# Antibody edits against the GpW protein of Desulfoluna spongiiphila

The surface our binder covers is mostly one side of a helix in the GpW protein of Desulfoluna spongiiphila, along with a short strand, nearby loops and part of another helix. The binder is an antibody Fv, with a heavy and a light variable domain. Every structure and every change in binding we discuss is computed, and none has been checked by measurement.

Here is the target: MAYTQDDLSAVQTAIISLATGKRVVRVMLSSGKTIEYDTAGLKDLKTLRSEIQAELNAAAGKRRFFRTVTSKGL

And here is the starting design: VH: DVKLVESGGGLVKLGGSLKLSCAASGFTFSSYTMSWVRQTPEKRLELVATIGSSGIITYHPDTMKGRFTISRDNAKNTLYLQMSSLKSEDTALYYCARFSLGPDYFESYWGQGTTLTVSS VL: DVVMTQTPLSLPVSLGDPASISCRSSQSFLDINGNTNLHWYLQKPGQSPKLLIYKVSNRDSGVPDKFSGSGSGTDFTLKISRVEAEDQGVYFCSQQFGMIITFGGGTKLEIK

Computed backbone of the complex, before any changes:
């Protein structure tokens, strides 16, 4: 299932919550999945943020490239 | 034009419940994260809750958690705040707001607010 | 939690004089793009807050260039080069990270 901007926002919220003193955060994704992180998992949470951002960037570029190719192919 | 109109405020006794509404127009409501922000009598601004565009993902500060629930109905372009176990410190002007944060931009839209007064 | 501390709380200023408002955050945060999402609002009497400056130093559309923002890390400043009567109100700094939004305590600017 593809990530959404809401997913990026949720992960960013969780990162700041851990950085400001929460021992454990629960991240709910738009898929309905819930993943729990503690301070030891902060690196993994930042990795998830990077993965989500990369997928969102690729989807934006893919839609732009797809429309351009389709227009020229006609 | 973006327009946010809050309603449902009033006078409520300690421990009571109230549901606020915000009617949204002038933008594609279902595409945006939405927030409730309150302003106390001392003029302090406090986030009450934030909800993602689909309504699945929410955030409540710890001071609000368990007593306040943000929700939305994208078919009706309406944002909600269900409040329960009301305390005197919940007396405030409650704003519906849209904070649109991007890599290179930021936009801020606020309603006029609806007043909640909690009395003993 | 991130605490935003504004100083001064009250700022009486003579007409035409400069003004400076400080905002300090308890922690330094950058988003994934390296940006600080610190914003400044003005709330005039009887009105909702209005955006002045976003992302530290960018003026919102229609905001006069007498308003300028600066800072980095935990320390941020709003400057008004020449205060006029219409600049009176309460100024708030705010920081956003994900779904979390925090506000400073406000600075009331009044013409002396």
């Amino acid at each position: 299932m593809a990530y959404t901007q809401d997913d990026l926002s949720a992960v960013q919220t969780a990162i700041i919550s851990l950085a400001t003193g929460k021992r454990v955060v629960r991240v709910m994704l738009s898929s309905g999945k819930t993943i729990e992180y503690d301070t030891a998992g902060l690196k993994d949470l930042k990795t998830l943020r990077s993965e989500i951002q990369a997928e969102l960037n690729a989807a934006a570029g893919k839609r732009r490239f797809f429309r351009t190719v389709t227009s020229k192919g006609l | 034009d973006v327009k946010l109109v809050e309603s449902g405020g009033g006078l409520v006794k300690l421990g009571g419940s109230l549901k606020l509404s915000c009617a949204a127009s002038g933008f594609t409501f279902s595409s945006y994260t939405m927030s409730w922000v309150r302003q106390t009598p001392e003029k302090r601004l406090e986030l009450v809750a934030t909800i993602g565009s689909s309504g699945i993902i929410t955030y409540h500060p710890d001071t609000m958690k368990g007593r306040f629930t943000i929700s939305r109905d994208n078919a009706k372009n309406t944002l909600y705040l269900q409040m329960s176990s009301l305390k005197s410190e919940d007396t405030a002007l409650y704003y519906c707001a849209r904070f649109s944060l991007g890599p290179d931009y930021f936009e801020s839209y606020w309603g006029q607010g609806t007043t909640l007064t909690v009395s003993s | 939690d991130v605490v935003m501390t504004q100083t001064p709380l009250s700022l009486p200023v003579s007409l035409g004089d400069p003004a400076s408002i400080s905002c300090r955050s308890s922690q330094s945060f950058l988003d994934i793009n390296g940006n600080t999402n610190l914003h400044w609002y003005l709330q005039k009497p009887g009105q909702s807050p209005k955006l002045l400056i976003y992302k530290v130093s960018n003026r919102d559309s229609g905001v006069p260039d007498k308003f300028s923002g600066s800072g980095s890390g935990t320390d941020f400043t709003l400057k008004i080069s020449r205060v006029e009567a219409e600049d009176q109100g309460v100024y708030f700094c705010s920081q956003q990270f994900g779904m979390i939004i925090t506000f400073g305590g406000g600075t009331k600017l009044e013409i002396k």

We number residues sequentially along each chain, without a standard antibody scheme. At the start, heavy CDR-H2 sits over target D6, A10 and M28 to S30, and heavy D62 forms a salt bridge with target K22. Light CDR-L3 follows the helix along target S9, T13 and I16. Light CDR-L1 covers target I16, A19 and T20 and reaches R49 and Q53 on the other helix.

Candidate 1. We begin with two edits, heavy I to V at position 57 and light F to L at position 97. The isoleucine rests against target D6, A10, M28 and L29, and the phenylalanine against I16. If both are introduced, binding is predicted to stay about the same. Heavy V57 keeps only target A10, light L97 still meets I16, and light F29 loses A19. The lost contacts may contribute little. The start remains the running best.

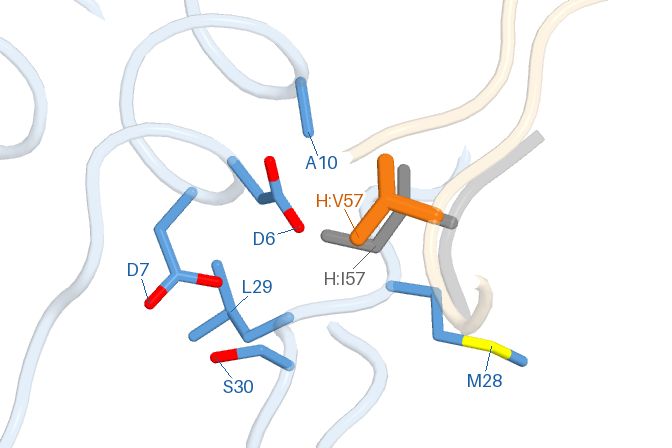
Heavy I to V at position 57, with the old side chain gray, the new one orange, and target residues including D6, A10, M28 and L29 blue. Here and below, any dashes link polar atoms that lie close in one sampled model; only those that persist from model to model count as bonds in the text.

Candidate 2. Next is light I to V at position 32, where the isoleucine lies against target R49 and Q53. One would expect this variant to bind about as tightly as the running best. Valine reaches both residues, so the extra carbon seems dispensable here. Elsewhere, heavy K65 comes near the like charge of target K22. We leave this edit behind.

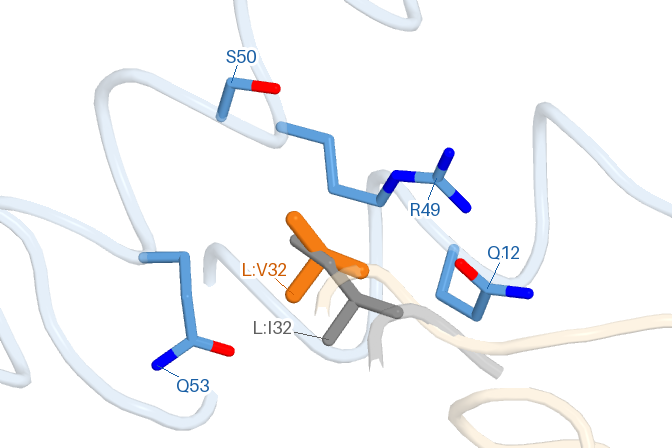
Light I to V at position 32, beside target Q12, R49 and Q53.

Candidate 3. Now take light G to D at position 98, a CDR-L3 glycine that only grazes target S9, Q12 and T13. Modeling suggests that the binder loses affinity, and the edit is dropped. No reliable pose emerges, so we have no new contacts to read. A charged side chain may not fit so close to the helix, or the loop may need glycine's backbone freedom.

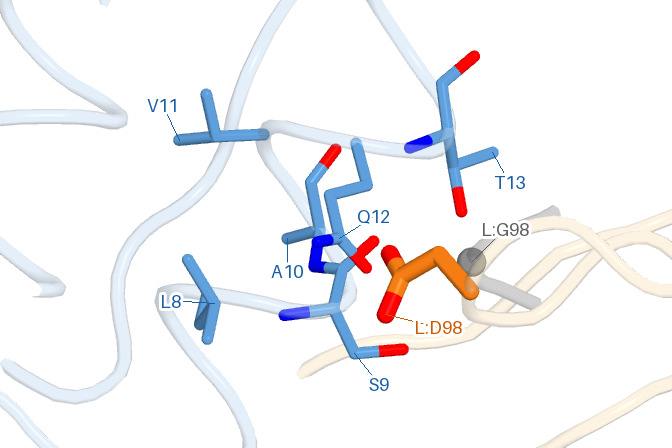
Light G to D at position 98, overlaid on the earlier pose near target S9, Q12 and T13.

Candidate 4. Consider light I to W at position 32, replacing the isoleucine against target R49 and Q53 with a large aromatic ring. The computed result is essentially unaltered binding. Tryptophan touches the same two residues, which suggests a site with room for bulk but little reward for it. The running best stands.

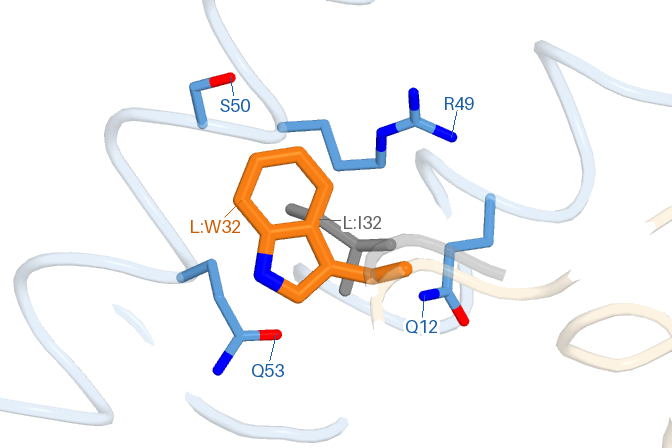
Light I to W at position 32, beside target R49, S50 and Q53.

Candidate 5. In CDR-L3 we have light I to P at position 100, where the isoleucine leans on target T13. On this prediction, the edit would make binding weaker, so it is not kept. The variant cannot be placed on the target with confidence. Proline restricts the backbone and lacks an amide hydrogen, and either feature could disturb this loop.

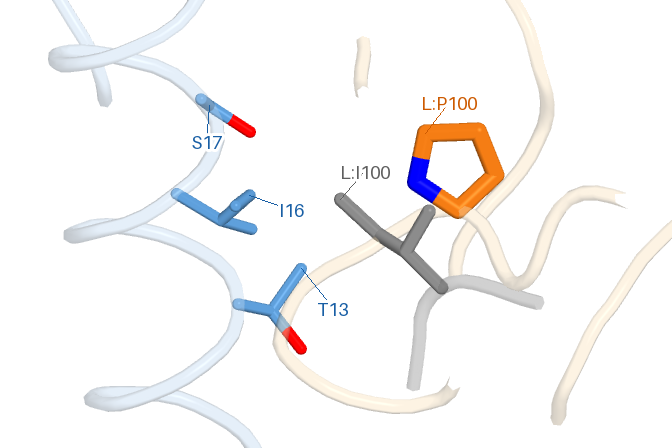
Light I to P at position 100, overlaid on the earlier pose near target T13, I16 and S17.

Candidate 6. Here light F to L at position 97 comes alone, removing the ring that touches target I16. If this edit goes in, predicted binding stays roughly where it is. Leucine still meets I16 while the pose shifts: heavy I56 picks up target M28, and light F29 loses target A19. Either hydrophobic side chain seems to serve, and we stay with the start.

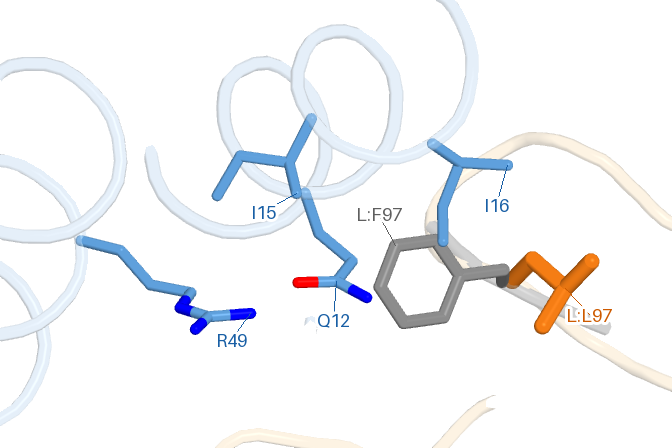
Light F to L at position 97, with target Q12, I15, I16 and R49.

Candidate 7. The edit is light I to L at position 100, exchanging the residue against target T13 for its isomer. One would expect this variant to bind far more tightly than the running best. Light L100 makes a backbone hydrogen bond to target T13, heavy T33 gains a hydrogen bond to target D6, and light Q27 reaches target I16. Meanwhile heavy S54 loses its bond to D6, and light F29 leaves target A19 and T20. Moving the side-chain branch away from the backbone may let the loop settle better against the helix. This becomes the running best.

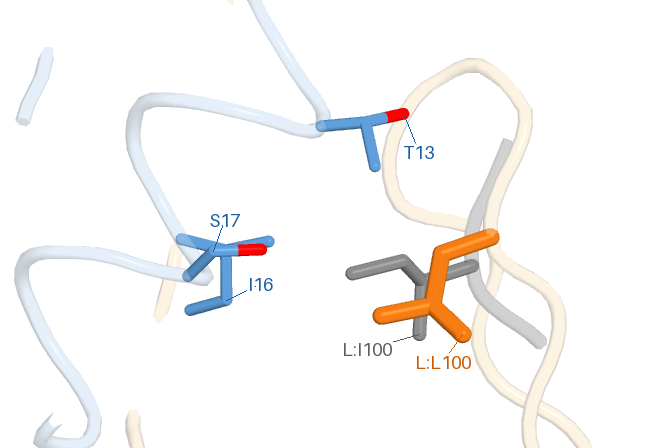
Light I to L at position 100, with target T13, I16 and S17.

Candidate 8. On that design comes light F to Y at position 29, whose ring now contacts target I15 and I16. Modeling suggests that the binder retains about the same affinity. Tyrosine keeps I16 and forms hydrogen bonds with target R49 and with both the backbone and side chain of target Q12. Those bonds may only repay the cost of taking polar groups out of water. We keep phenylalanine.

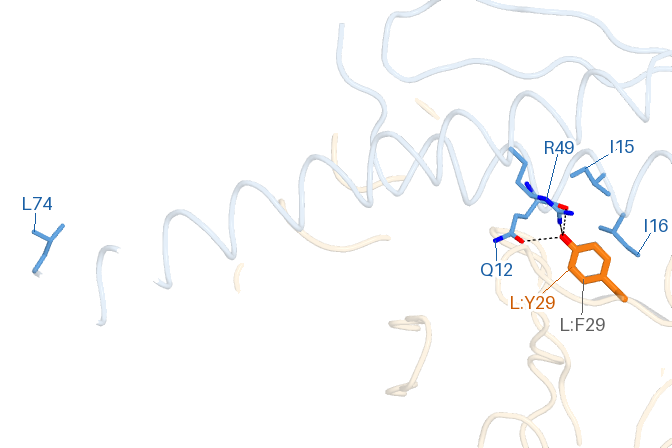
Light F to Y at position 29, with target Q12, I15, I16 and R49.

Candidate 9. In CDR-H2, take heavy S to V at position 53. The serine bonds to target D6 through both its backbone and its hydroxyl. Here the computation gives weaker binding. Valine retains only the backbone bond. Heavy T33 also loses D6, heavy I56 loses target S30, and light I32 loses target L8. A carboxylate probably prefers a hydroxyl to a nonpolar neighbor, and serine stays.

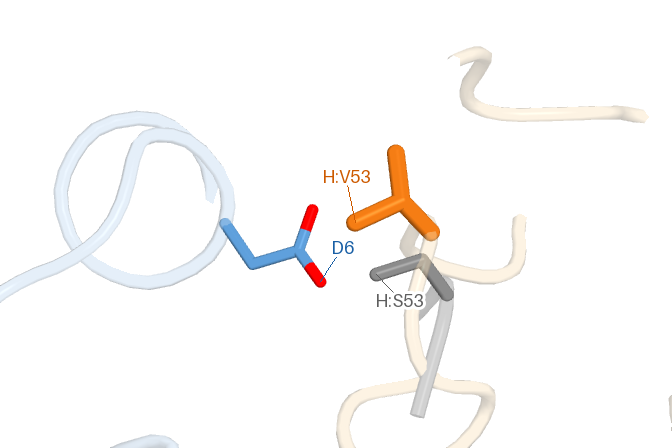
Heavy S to V at position 53, beside target D6.

Candidate 10. Next is light L to G at position 100, removing the side chain from a residue whose backbone bonds to target T13. On this prediction, binding would be far weaker, so leucine stays. There is no trustworthy pose to inspect. Glycine could in principle make the same bond, so leucine's side chain may be what holds the loop in a suitable shape.

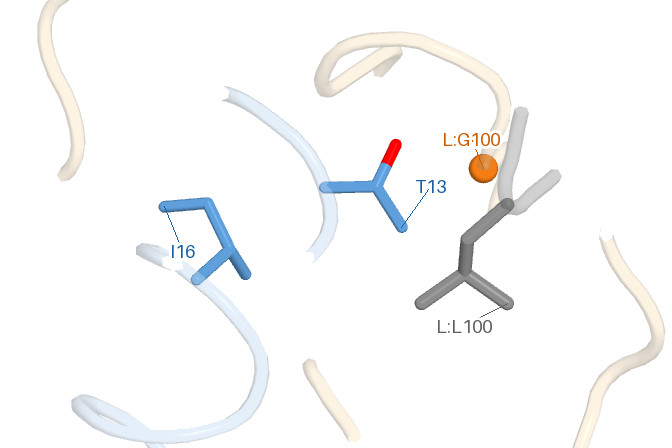
Light L to G at position 100, overlaid on the earlier pose near target T13 and I16.

Candidate 11. We meet light I to V at position 32 again. The isoleucine now touches target L8, R49 and Q53, and its backbone bonds to Q12. If valine is introduced here, binding is predicted to improve. All those contacts persist, and the backbone of light L30 gains a hydrogen bond to target R49. Perhaps, with light L100 present, the smaller residue lets CDR-L1 sit closer. Notice that the same edit makes little predicted difference in the starting design, so context matters. We carry valine forward.

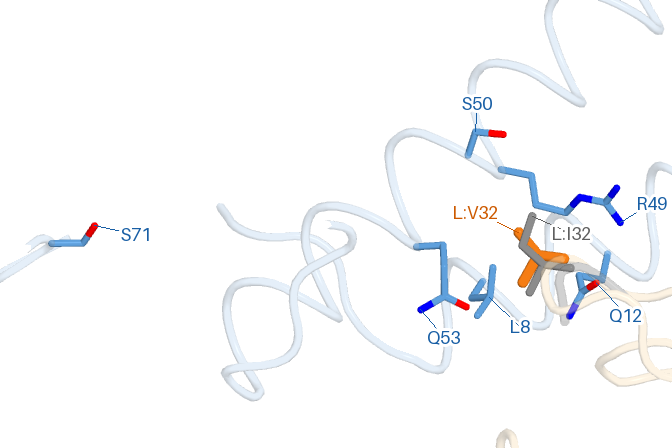
Light I to V at position 32, with target L8, Q12, R49 and Q53.

Candidate 12. Consider heavy S to Y at position 53, where serine makes its backbone and side-chain bonds to target D6. One would expect this variant to bind more weakly than the running best. Tyrosine lies against target T4 and D6 and keeps the backbone bond, and light M99 also reaches D6, but the side-chain bond is gone. As with valine, that loss is the likely cost, since tyrosine carries its hydroxyl much farther out. We keep serine.

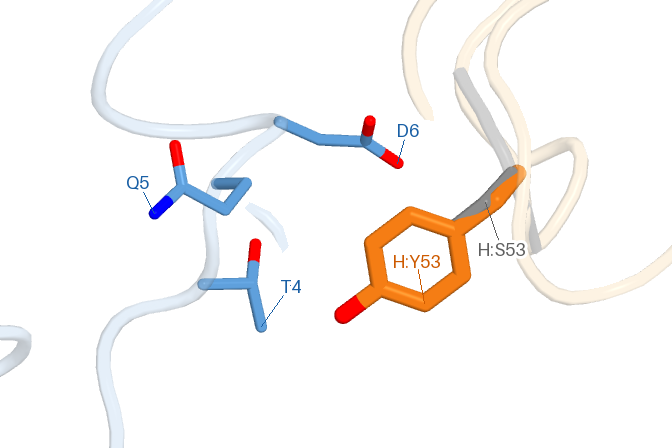
Heavy S to Y at position 53, with the old binder overlaid on the new pose near target T4, Q5 and D6.

Candidate 13. Two edits arrive together, heavy T to S at position 33 and light M to F at position 99. The threonine hydrogen-bonds to target D6, while the methionine covers target S9 and A10 and bonds through its backbone to T13. Modeling suggests that the binder gains affinity. Heavy S33 has no lasting target contact, while light F99 keeps methionine's contacts and adds D6. The ring may cover the helix more fully, but neither edit is tested alone, so the credit belongs to the pair. Both enter the running best.

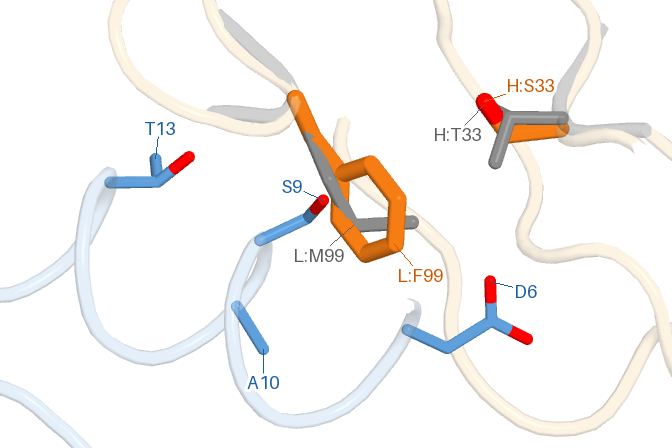
Light M to F at position 99 and heavy T to S at position 33, with target D6, S9, A10 and T13.

Candidate 14. Now we pair light Q to S at position 27 with light F to L at position 97. The glutamine touches target I16 and T20, and the phenylalanine touches I16 and bonds through its backbone to T13. The computed outcome is weaker binding, and neither edit is kept. Light L97 preserves those contacts, but light S27 makes no stable ones. Light D1 loses its backbone-to-backbone bond with target T20, light V2 loses target I16, and light F29 trades target I15 for T20. Shortening the glutamine may loosen this end of the interface, though the leucine is never tested alone in this background.

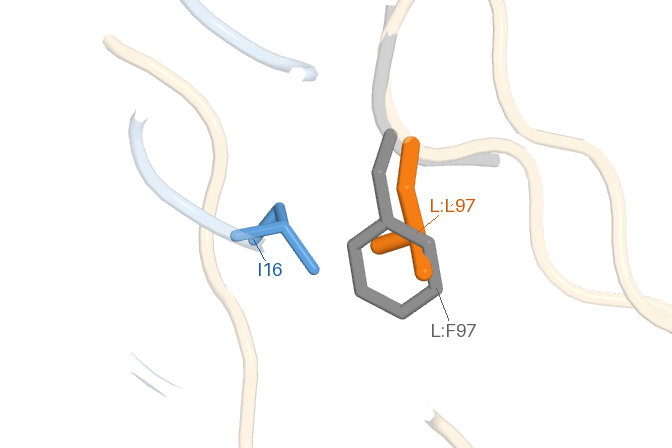
Light F to L at position 97, beside target I16.

Candidate 15. Take heavy S to Y at position 33, where the CDR-H1 serine has no persistent contact with the target. On this prediction, the edit would make binding weaker. Tyrosine only brushes target D6 and S9, so the contacts do not explain the result, although crowding of neighboring loops is possible. Serine stays.

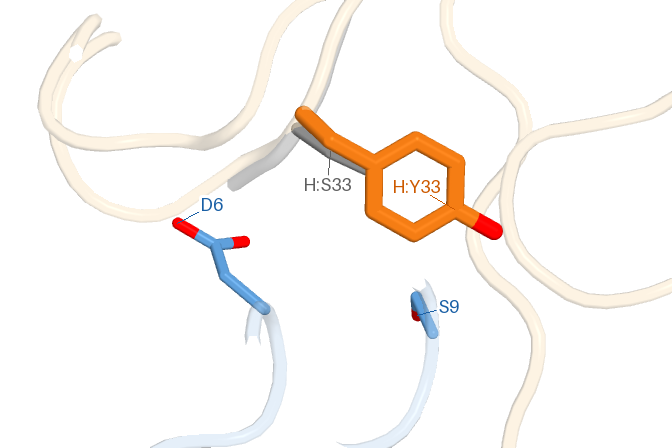
Heavy S to Y at position 33, near target D6 and S9.

The best design overall is candidate 13, predicted to bind far more tightly than the start, with a confidently modeled interface. It carries heavy S33 and light V32, F99 and L100.

Here is its sequence: VH: DVKLVESGGGLVKLGGSLKLSCAASGFTFSSYSMSWVRQTPEKRLELVATIGSSGIITYHPDTMKGRFTISRDNAKNTLYLQMSSLKSEDTALYYCARFSLGPDYFESYWGQGTTLTVSS VL: DVVMTQTPLSLPVSLGDPASISCRSSQSFLDVNGNTNLHWYLQKPGQSPKLLIYKVSNRDSGVPDKFSGSGSGTDFTLKISRVEAEDQGVYFCSQQFGFLITFGGGTKLEIK

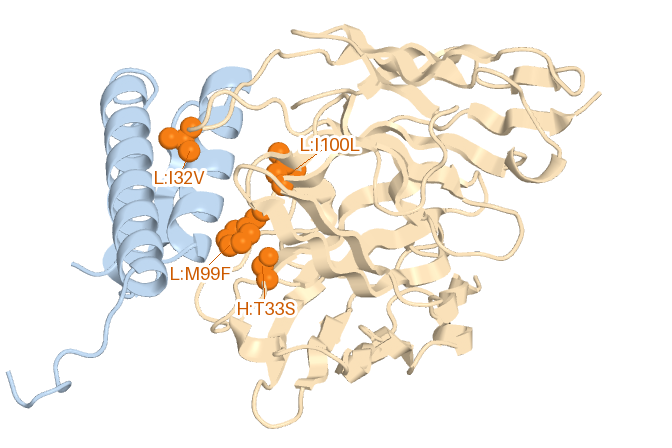
The final complex, with the target pale blue, the binder pale orange, and side chains that differ from the start as orange spheres.

So what does this target want? The predictions favor a CDR-L3 that offers backbone hydrogen bonds to target T13 from light positions 97, 99 and 100, with glycine at 98 and, above all, leucine at 100. They favor hydrophobic cover along the helix, from light position 97 over target I16 and from light F99, paired with heavy S33, over target D6, S9 and A10. Target D6 is best served by the small hydroxyl side chain of heavy S53. In CDR-L1, they favor a compact valine at light 32 once L100 is present, and probably the reach of light Q27 toward target I16 and T20.

They disfavor aspartate at light 98, proline or glycine at light 100, valine or tyrosine at heavy 53, and tyrosine at heavy 33. Extra bulk at light 32 and extra hydrogen bonds at light 29 bring no predicted gain.